The surface this binder covered lay mostly across the beta strands of proteasome assembly chaperone 4 from Clupeocephala, spilling onto nearby loops and a helical stretch.

Here is the target: MNMENGACSGQSAVEAIGVHDFSEKLLEQVVHFHVMKLTGGFFLWVGASPVLSNLAVSMNSKFDSMPLSTLVLGDSSDTTPNSLAQRLTKKTKKQVFVSYNLPVTDSNLTLLVENRIRKEMELHPDKF

And here is our first template, a three-helix minibinder of 78 residues: GKKRKLSKEDIEAFRRFGESFAEALDAYFELAKSASSSSSPPSSSSFLFAFLSLSKEELERLRDAFREAFEDIIEAFQ

This is the structural model for those sequences.
Amino acid sequence: MNMENGACSGQSAVEAIGVHDFSEKLLEQVVHFHVMKLTGGFFLWVGASPVLSNLAVSMNSKFDSMPLSTLVLGDSSDTTPNSLAQRLTKKTKKQVFVSYNLPVTDSNLTLLVENRIRKEMELHPDKF
Amino acid sequence: GKKRKLSKEDIEAFRRFGESFAEALDAYFELAKSASSSSSPPSSSSFLFAFLSLSKEELERLRDAFREAFEDIIEAFQ
Repeated sequence: MNMENGACSGQSAVEAIGVHDFSEKLLEQVVHFHVMKLTGGFFLWVGASPVLSNLAVSMNSKFDSMPLSTLVLGDSSDTTPNSLAQRLTKKTKKQVFVSYNLPVTDSNLTLLVENRIRKEMELHPDKF
Repeated sequence: GKKRKLSKEDIEAFRRFGESFAEALDAYFELAKSASSSSSPPSSSSFLFAFLSLSKEELERLRDAFREAFEDIIEAFQ
């Protein structure tokens, strides 16, 4: 029996958004990934705790072979969210928001994170 | 003239993308309000909200900061 629920207008809007969650233990830390499929691209959140410390956006330009990127929120001295967003835009040809919420002092973790994202894109391309 | 340009099509695609994200943030904000008023323990599927359970103030700041940043980006590349 299909019934409409008048109290779930917020849930209906979220259900219309394509969301995809996954996690992986990388080194000694469980890393969580949250993807929201958007019009013309996606949002990716990466973290180990419920923190949103930064947000970068990246997009292609007809006039530039490198994707454009800017920081919407966060510390401009931390270029990790911008760089990740640019690389994902280059791979997918899509507009990308990235929020990266892991310690930036571990370059091995950052590399493993990016490899895990790329793996997920190959496994479930419809979720990006 | 402009030093660096987006085509009209790029600008419109970027605007639609930004609007889509703003709508998604609004939807998450409404869901977070609804979940916090629930007395039922969350299932494993509510794990998403634990990792994105920003305060109402943090979500509003993100939404507002995003809208301002997008207008600035559009103006810079017109």

Nothing was measured in a lab; every structure and effect you will hear about was computed. Each mutant carried several binder swaps and was compared with the template, the best design up to that point.

The complex bearing p.Asp10Glu + p.Ser20Glu + p.Phe47Leu was predicted to be far looser than the template's. In helix 1, Asp10 and Ser20 had hydrogen-bonded to the backbone of target Lys62 and Thr39, respectively, while Phe47 in helix 2 had rested on target His32. The mutant had no reliable placement, leaving the cause open.

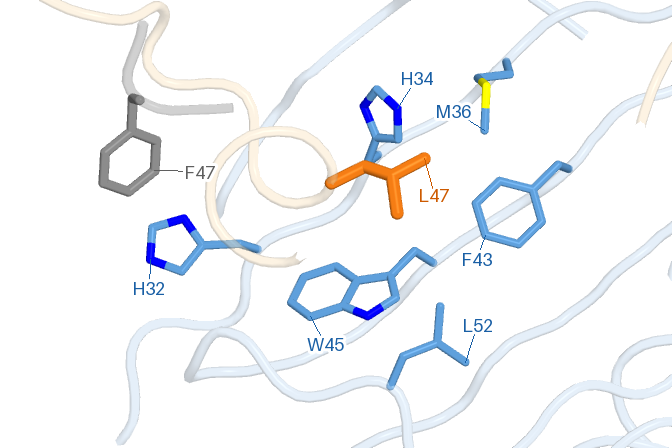
The p.Phe47Leu swap overlaid on the template's pose near target His32 and Trp45, with the old side chain gray, the new one orange and target residues blue. Here and below, any dashes link polar atoms that lie close in one sampled model; the text follows the consensus of the predictions, so the two can differ.

In silico, p.Asp10Glu + p.Ala24Lys + p.Phe47Leu raised affinity, giving us a new template. Ala24, in helix 1, had touched only target Ile17. Lysine, a long hydrocarbon stem tipped with an amine, also reached target Met36 and Leu38 and hydrogen-bonded to the backbone of Ile17 and Lys37. Glu10 kept its predecessor's bond, and Leu47 moved onto target Trp45. Since those two swaps were shared with the previous mutant, I infer that Lys24 helped, Glu20 hurt, or both.

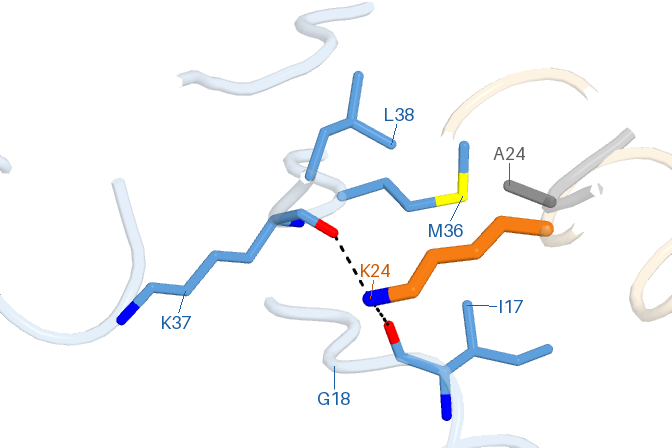
The p.Ala24Lys swap beside target Ile17, Met36, Lys37 and Leu38.

For p.Glu10Ile + p.Leu48Ile + p.Ile73Arg, the predicted consequence was a large loss in binding, with no dependable pose. Isoleucine could not reproduce Glu10's side-chain hydrogen bonding, and arginine brought charge to where helix 3 met target Thr70. Leu48 had lacked a steady partner.

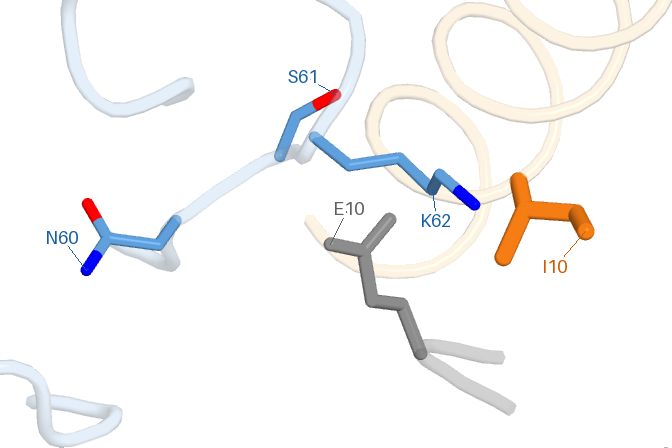
The p.Glu10Ile swap overlaid on the template's pose near target Ser61 and Lys62.

The modelled grip of p.Phe14Val + p.Lys24Trp + p.Leu31Gln loosened sharply, and its position became uncertain. All three swaps lay in helix 1. Valine may have fallen short of target Val57 and Met59, tryptophan lacked lysine's amine, and glutamine made the contact with target Ala13 polar.

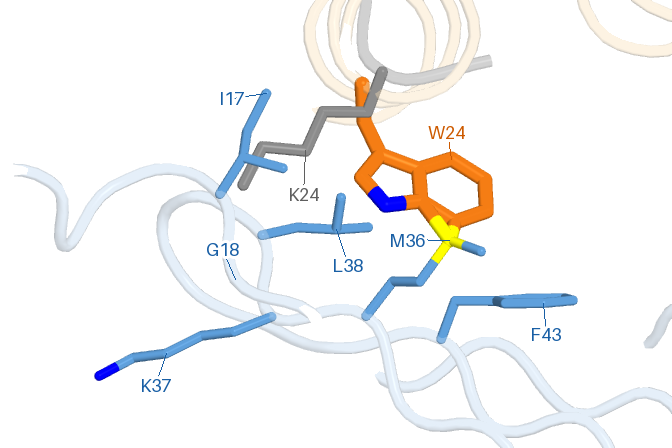
The p.Lys24Trp swap beside target Ile17, Met36 and Lys37.

Under p.Phe21Tyr + p.Lys24Trp + p.Ser45Asn + p.Ala69Asp, predicted affinity dropped steeply, with no trustworthy pose. Phe21 had sat among target Met36, Leu38, Phe43, Leu55 and Phe97, a greasy patch where a hydroxyl might go unpaired. But Lys24 was gone again, and Asp69 put charge near target Val72.

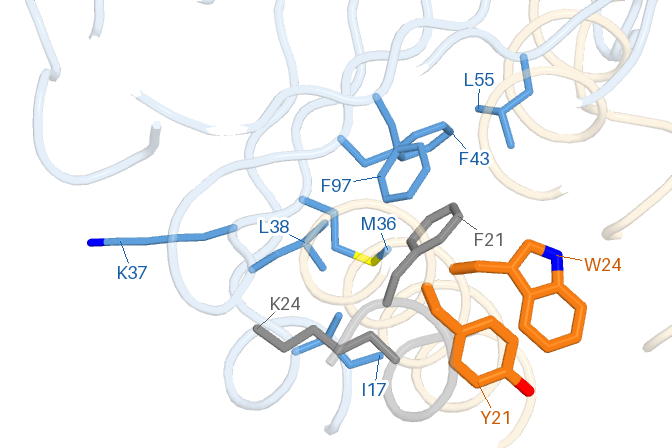
The p.Phe21Tyr + p.Lys24Trp swaps overlaid on the template's pose near target Met36, Leu38 and Phe97.

The p.Lys5Ala + p.Glu10Lys + p.Ser20Val mutant looked, computationally, like a much worse binder and could not be placed reliably. Lys10 put positive charge beside target Lys62, and Val20 removed a hydroxyl beside target Thr39; either might have hurt. Lys5 had bonded through backbone, which alanine retains.

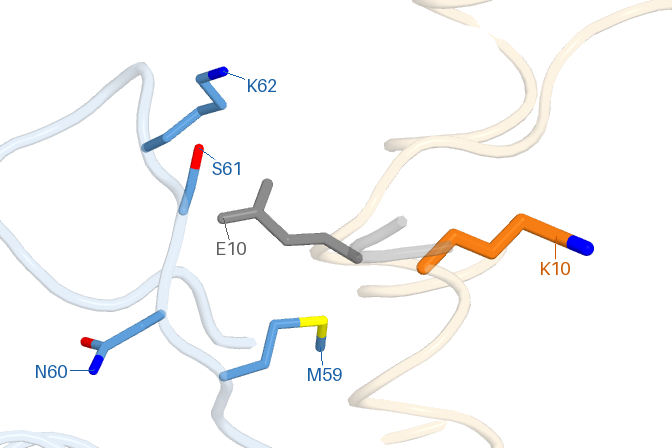
The p.Glu10Lys swap overlaid on the template's pose near target Ser61 and Lys62.

The complex bearing p.Phe21Trp + p.Lys24Ile + p.Ser46Glu + p.Ala50Gly was predicted to be much looser, its arrangement unresolved. Tryptophan may have crowded the greasy patch, while isoleucine gave up lysine's hydrogen bonding. Glycine also removed the methyl that had touched target Pro50.

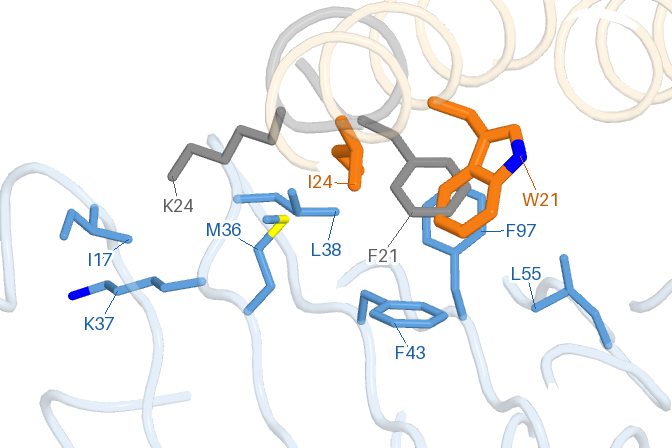
The p.Phe21Trp + p.Lys24Ile swaps beside target Ile17, Met36, Leu38 and Phe43.

In silico, p.Phe17Ile + p.Leu47Val + p.Ala65Val lowered affinity greatly, leaving no credible pose. Phe17, in helix 1, had spanned target Leu38, Gly41, Gln95, Val96 and Phe97, which a smaller, branched side chain might struggle to cover. Both new valines were also less suited to helices.

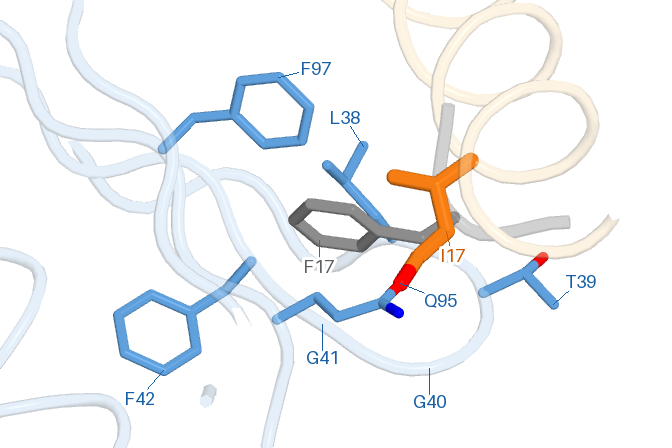
The p.Phe17Ile swap beside target Leu38, Gly41, Gln95 and Phe97.

For p.Tyr28Leu + p.Ser45Gly + p.Ser46Thr + p.Ala50Leu, the predicted consequence was a gain in binding, and this became the template. Leu28 gave up tyrosine's hydrogen bond to target His34 but stayed on Ile17 and Met36. Leu50, in helix 2, added target Trp45 to its Pro50 contact. Loop residue Thr46 met target Asp21, and Leu47 gained target Val19 and a backbone bond to Asp21. Perhaps helix 2 had settled more snugly, though no swap was isolated.

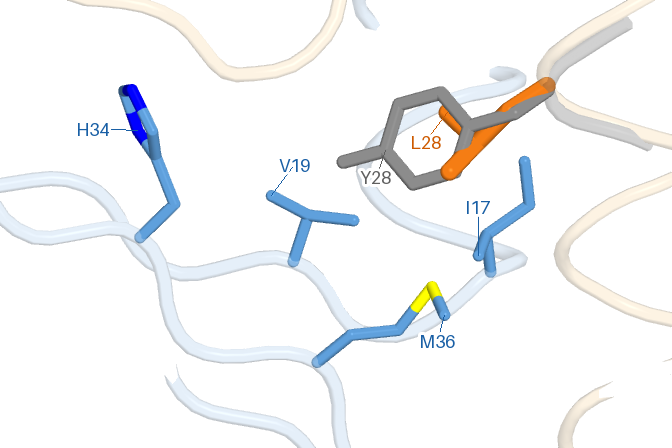
The p.Tyr28Leu swap beside target Ile17, Val19, His34 and Met36.

The modelled grip of p.Leu6Val + p.Ser53His + p.Ala65Gly tightened, so these swaps were carried forward too. Val6, in the opening loop, kept target Met59, Ser61 and Leu68; His53 kept target Pro50; Gly65 lost a faint touch on target Leu73. That explained little. Possibly the benefit lay in helix 3, where Glu58 now bonded to the backbone of target Leu52 and Phe66 reached target Val72.

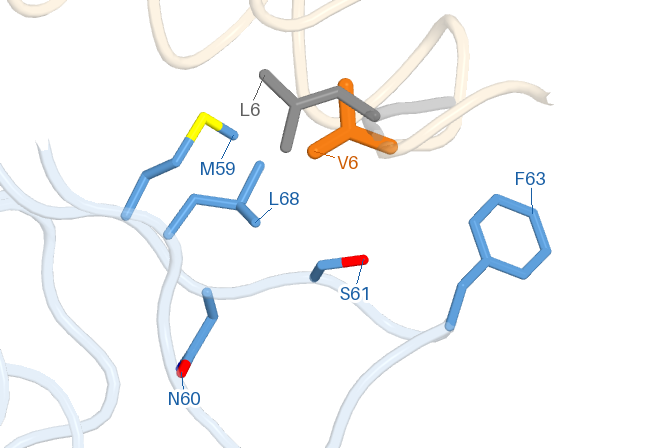
The p.Leu6Val swap beside target Met59, Ser61 and Leu68.

Under p.Glu10Asp + p.Phe14Leu + p.Lys24Ala + p.Gly45Ser, predicted affinity fell a long way. Asp10 kept its backbone bond to target Lys62 but no longer lay against Ser61. Leu14 lost target Val57, and Ala24 kept only target Met36, with no hydrogen bonds. Shortening three helix 1 side chains together plausibly cost too much reach.

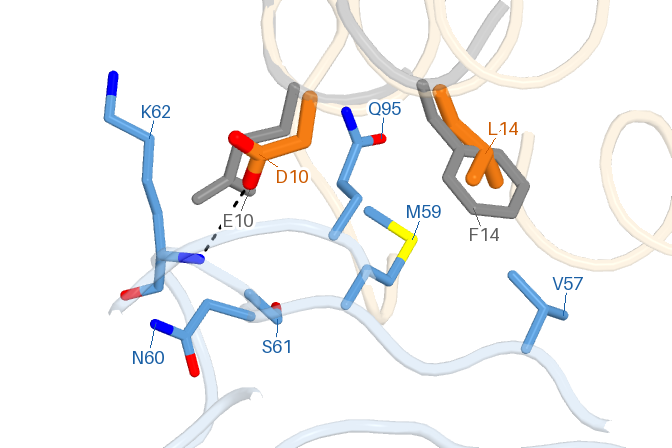
The p.Glu10Asp + p.Phe14Leu swaps beside target Val57, Met59, Ser61 and Lys62.

The p.Arg4Ala + p.Ser7Gln + p.Phe21Ala + p.Phe77Val mutant looked, computationally, neither better nor worse, so the template stayed. Ala21 retained just target Leu38 and Phe97, Val77 just target Leu68, and the opening loop shed contacts. Notice, though, that binder Leu62 picked up target Phe43 and Leu55, perhaps compensating for the missing ring at 21. A residue with many partners need not be indispensable.

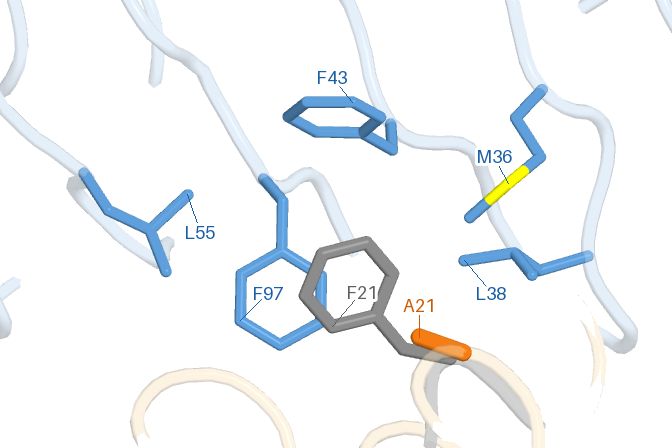
The p.Phe21Ala swap beside target Leu38, Phe43, Leu55 and Phe97.

The complex bearing p.Ser20Glu + p.Glu58Asp + p.Ile73Phe + p.Phe77Tyr was predicted to be far looser. Glu20 preserved serine's contacts, but helix 3 changed. The shorter Asp58 lost target Leu52, Phe73 traded target Val57, Thr70 and Val72 for Met59 and Leu68, and Tyr77 lost steady contact, possibly displaced by the new ring.

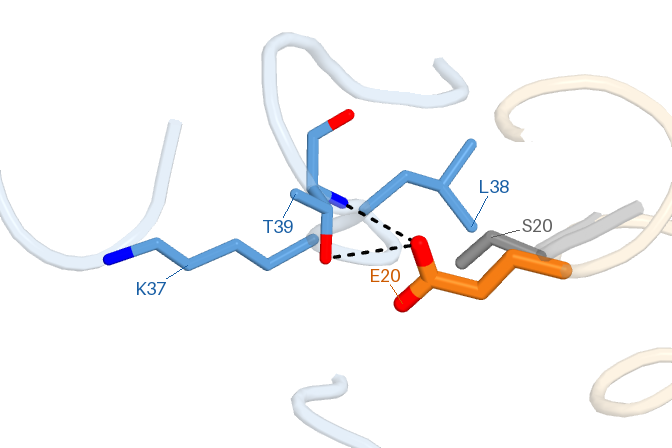
The p.Ser20Glu swap beside target Leu38 and Thr39.

In silico, p.Ala13Gly + p.Phe17Tyr + p.Lys24Val + p.Leu48Met cut affinity severely, and no convincing pose emerged. Glycine could have destabilized helix 1, tyrosine added a hydroxyl in the site by target Gly41 and Phe97, and valine lacked the amine at 24. Their effects could not be separated.

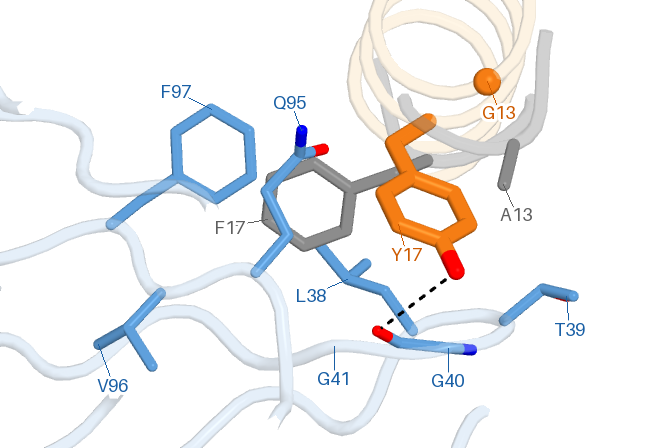
The p.Phe17Tyr + p.Ala13Gly swaps beside target Leu38, Gly41, Gln95 and Phe97.

For p.Glu10Tyr + p.Ala27Leu + p.Leu50Ile + p.Ala69Val, the predicted consequence was a heavy loss in binding. Tyr10 touched target Ser61 but let go of Lys62, and binder Val6 lost its partners, suggesting the opening loop had come loose. Ile50 lost target His34, while Leu27 and Val69 found no new partners.

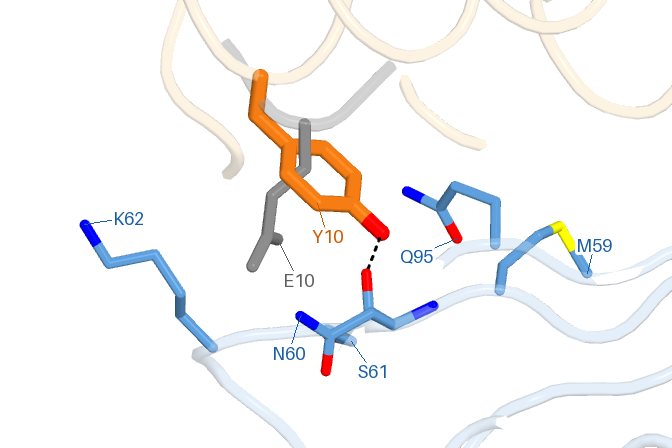
The p.Glu10Tyr swap beside target Ser61 and Lys62.

The modelled grip of p.Ser20Glu + p.Leu31Tyr + p.Ile73Phe loosened greatly. Glu20 again kept its contacts, so these revealed no fault there. Tyr31 lost target Ala13, Phe73 shifted from target Val72 toward Met59, and Glu58 lost its bond to target Leu52. The bulkier rings may have nudged the helices out of position.

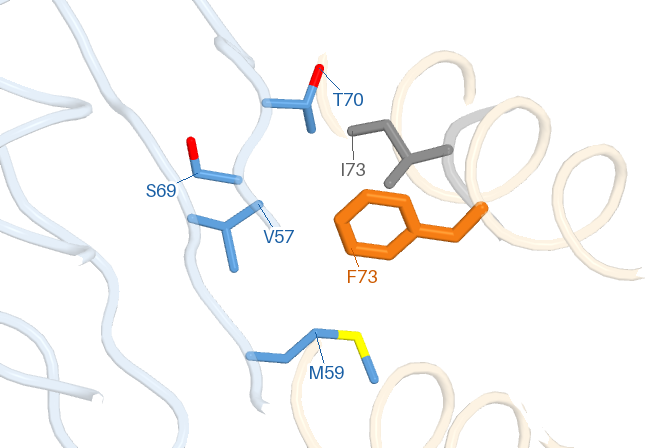
The p.Ile73Phe swap near target Val57, Met59 and Thr70, with the old binder overlaid on the new pose.

Under p.Lys5Glu + p.Val6Ile + p.Phe14Leu + p.Ala27Asp, predicted affinity went down. Glu5 lacked the backbone bond to target Ser61, and Ile6 held only target Met59. Leu14 again missed target Val57, hinting that the ring's reach mattered, while Asp27 set a charge against nonpolar target Ile17.

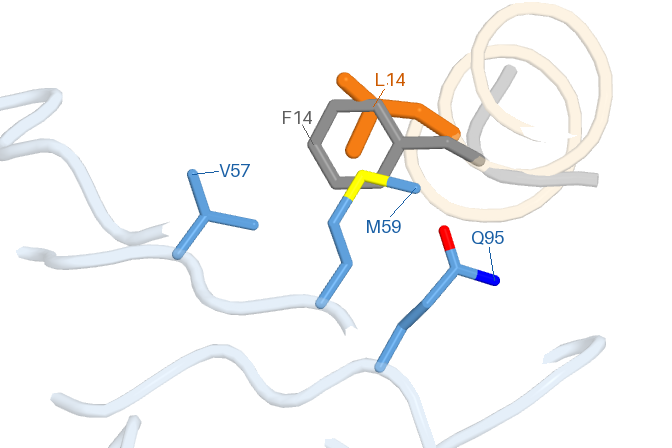
The p.Phe14Leu swap beside target Val57, Met59 and Gln95.

So the best design overall was the template completed by p.Leu6Val + p.Ser53His + p.Ala65Gly, with a confidently modelled interface and far better predicted binding than the start.

Here is its sequence: GKKRKVSKEEIEAFRRFGESFAEKLDALFELAKSASSSSSPPSSGTLLFLFLHLSKEELERLRDGFREAFEDIIEAFQ

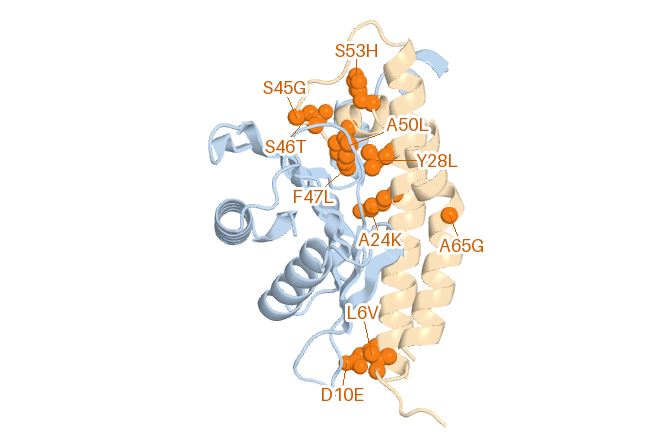
The final complex, with the target pale blue, the binder pale orange and side chains differing from the start as orange spheres.

What, then, did this target want? Remembering that swaps always came in groups, the predictions favored a helix 1 with phenylalanine at 14, over target Val57 and Met59, and at 17, between target Leu38 and Phe97. Around them went polar side chains bonding to exposed target backbone: Glu10 to Lys62, Ser20 to Thr39, and Lys24 to Ile17 and Lys37. Position 21 faced a hydrophobic patch, yet tolerated alanine when another residue filled in.

Elsewhere, the predictions favored leucines at binder positions 28, 47 and 50, covering the target's Met36 and Trp45 region, with Glu58 reaching target Leu52 and Ile73 resting by target Thr70. They argued against nonpolar replacements at 24, nonacidic residues at 10, smaller side chains at 14, larger rings at 21 and phenylalanine at 73. Glutamate at 20 also appeared only in mutants predicted to bind far worse, even when its own contacts looked intact.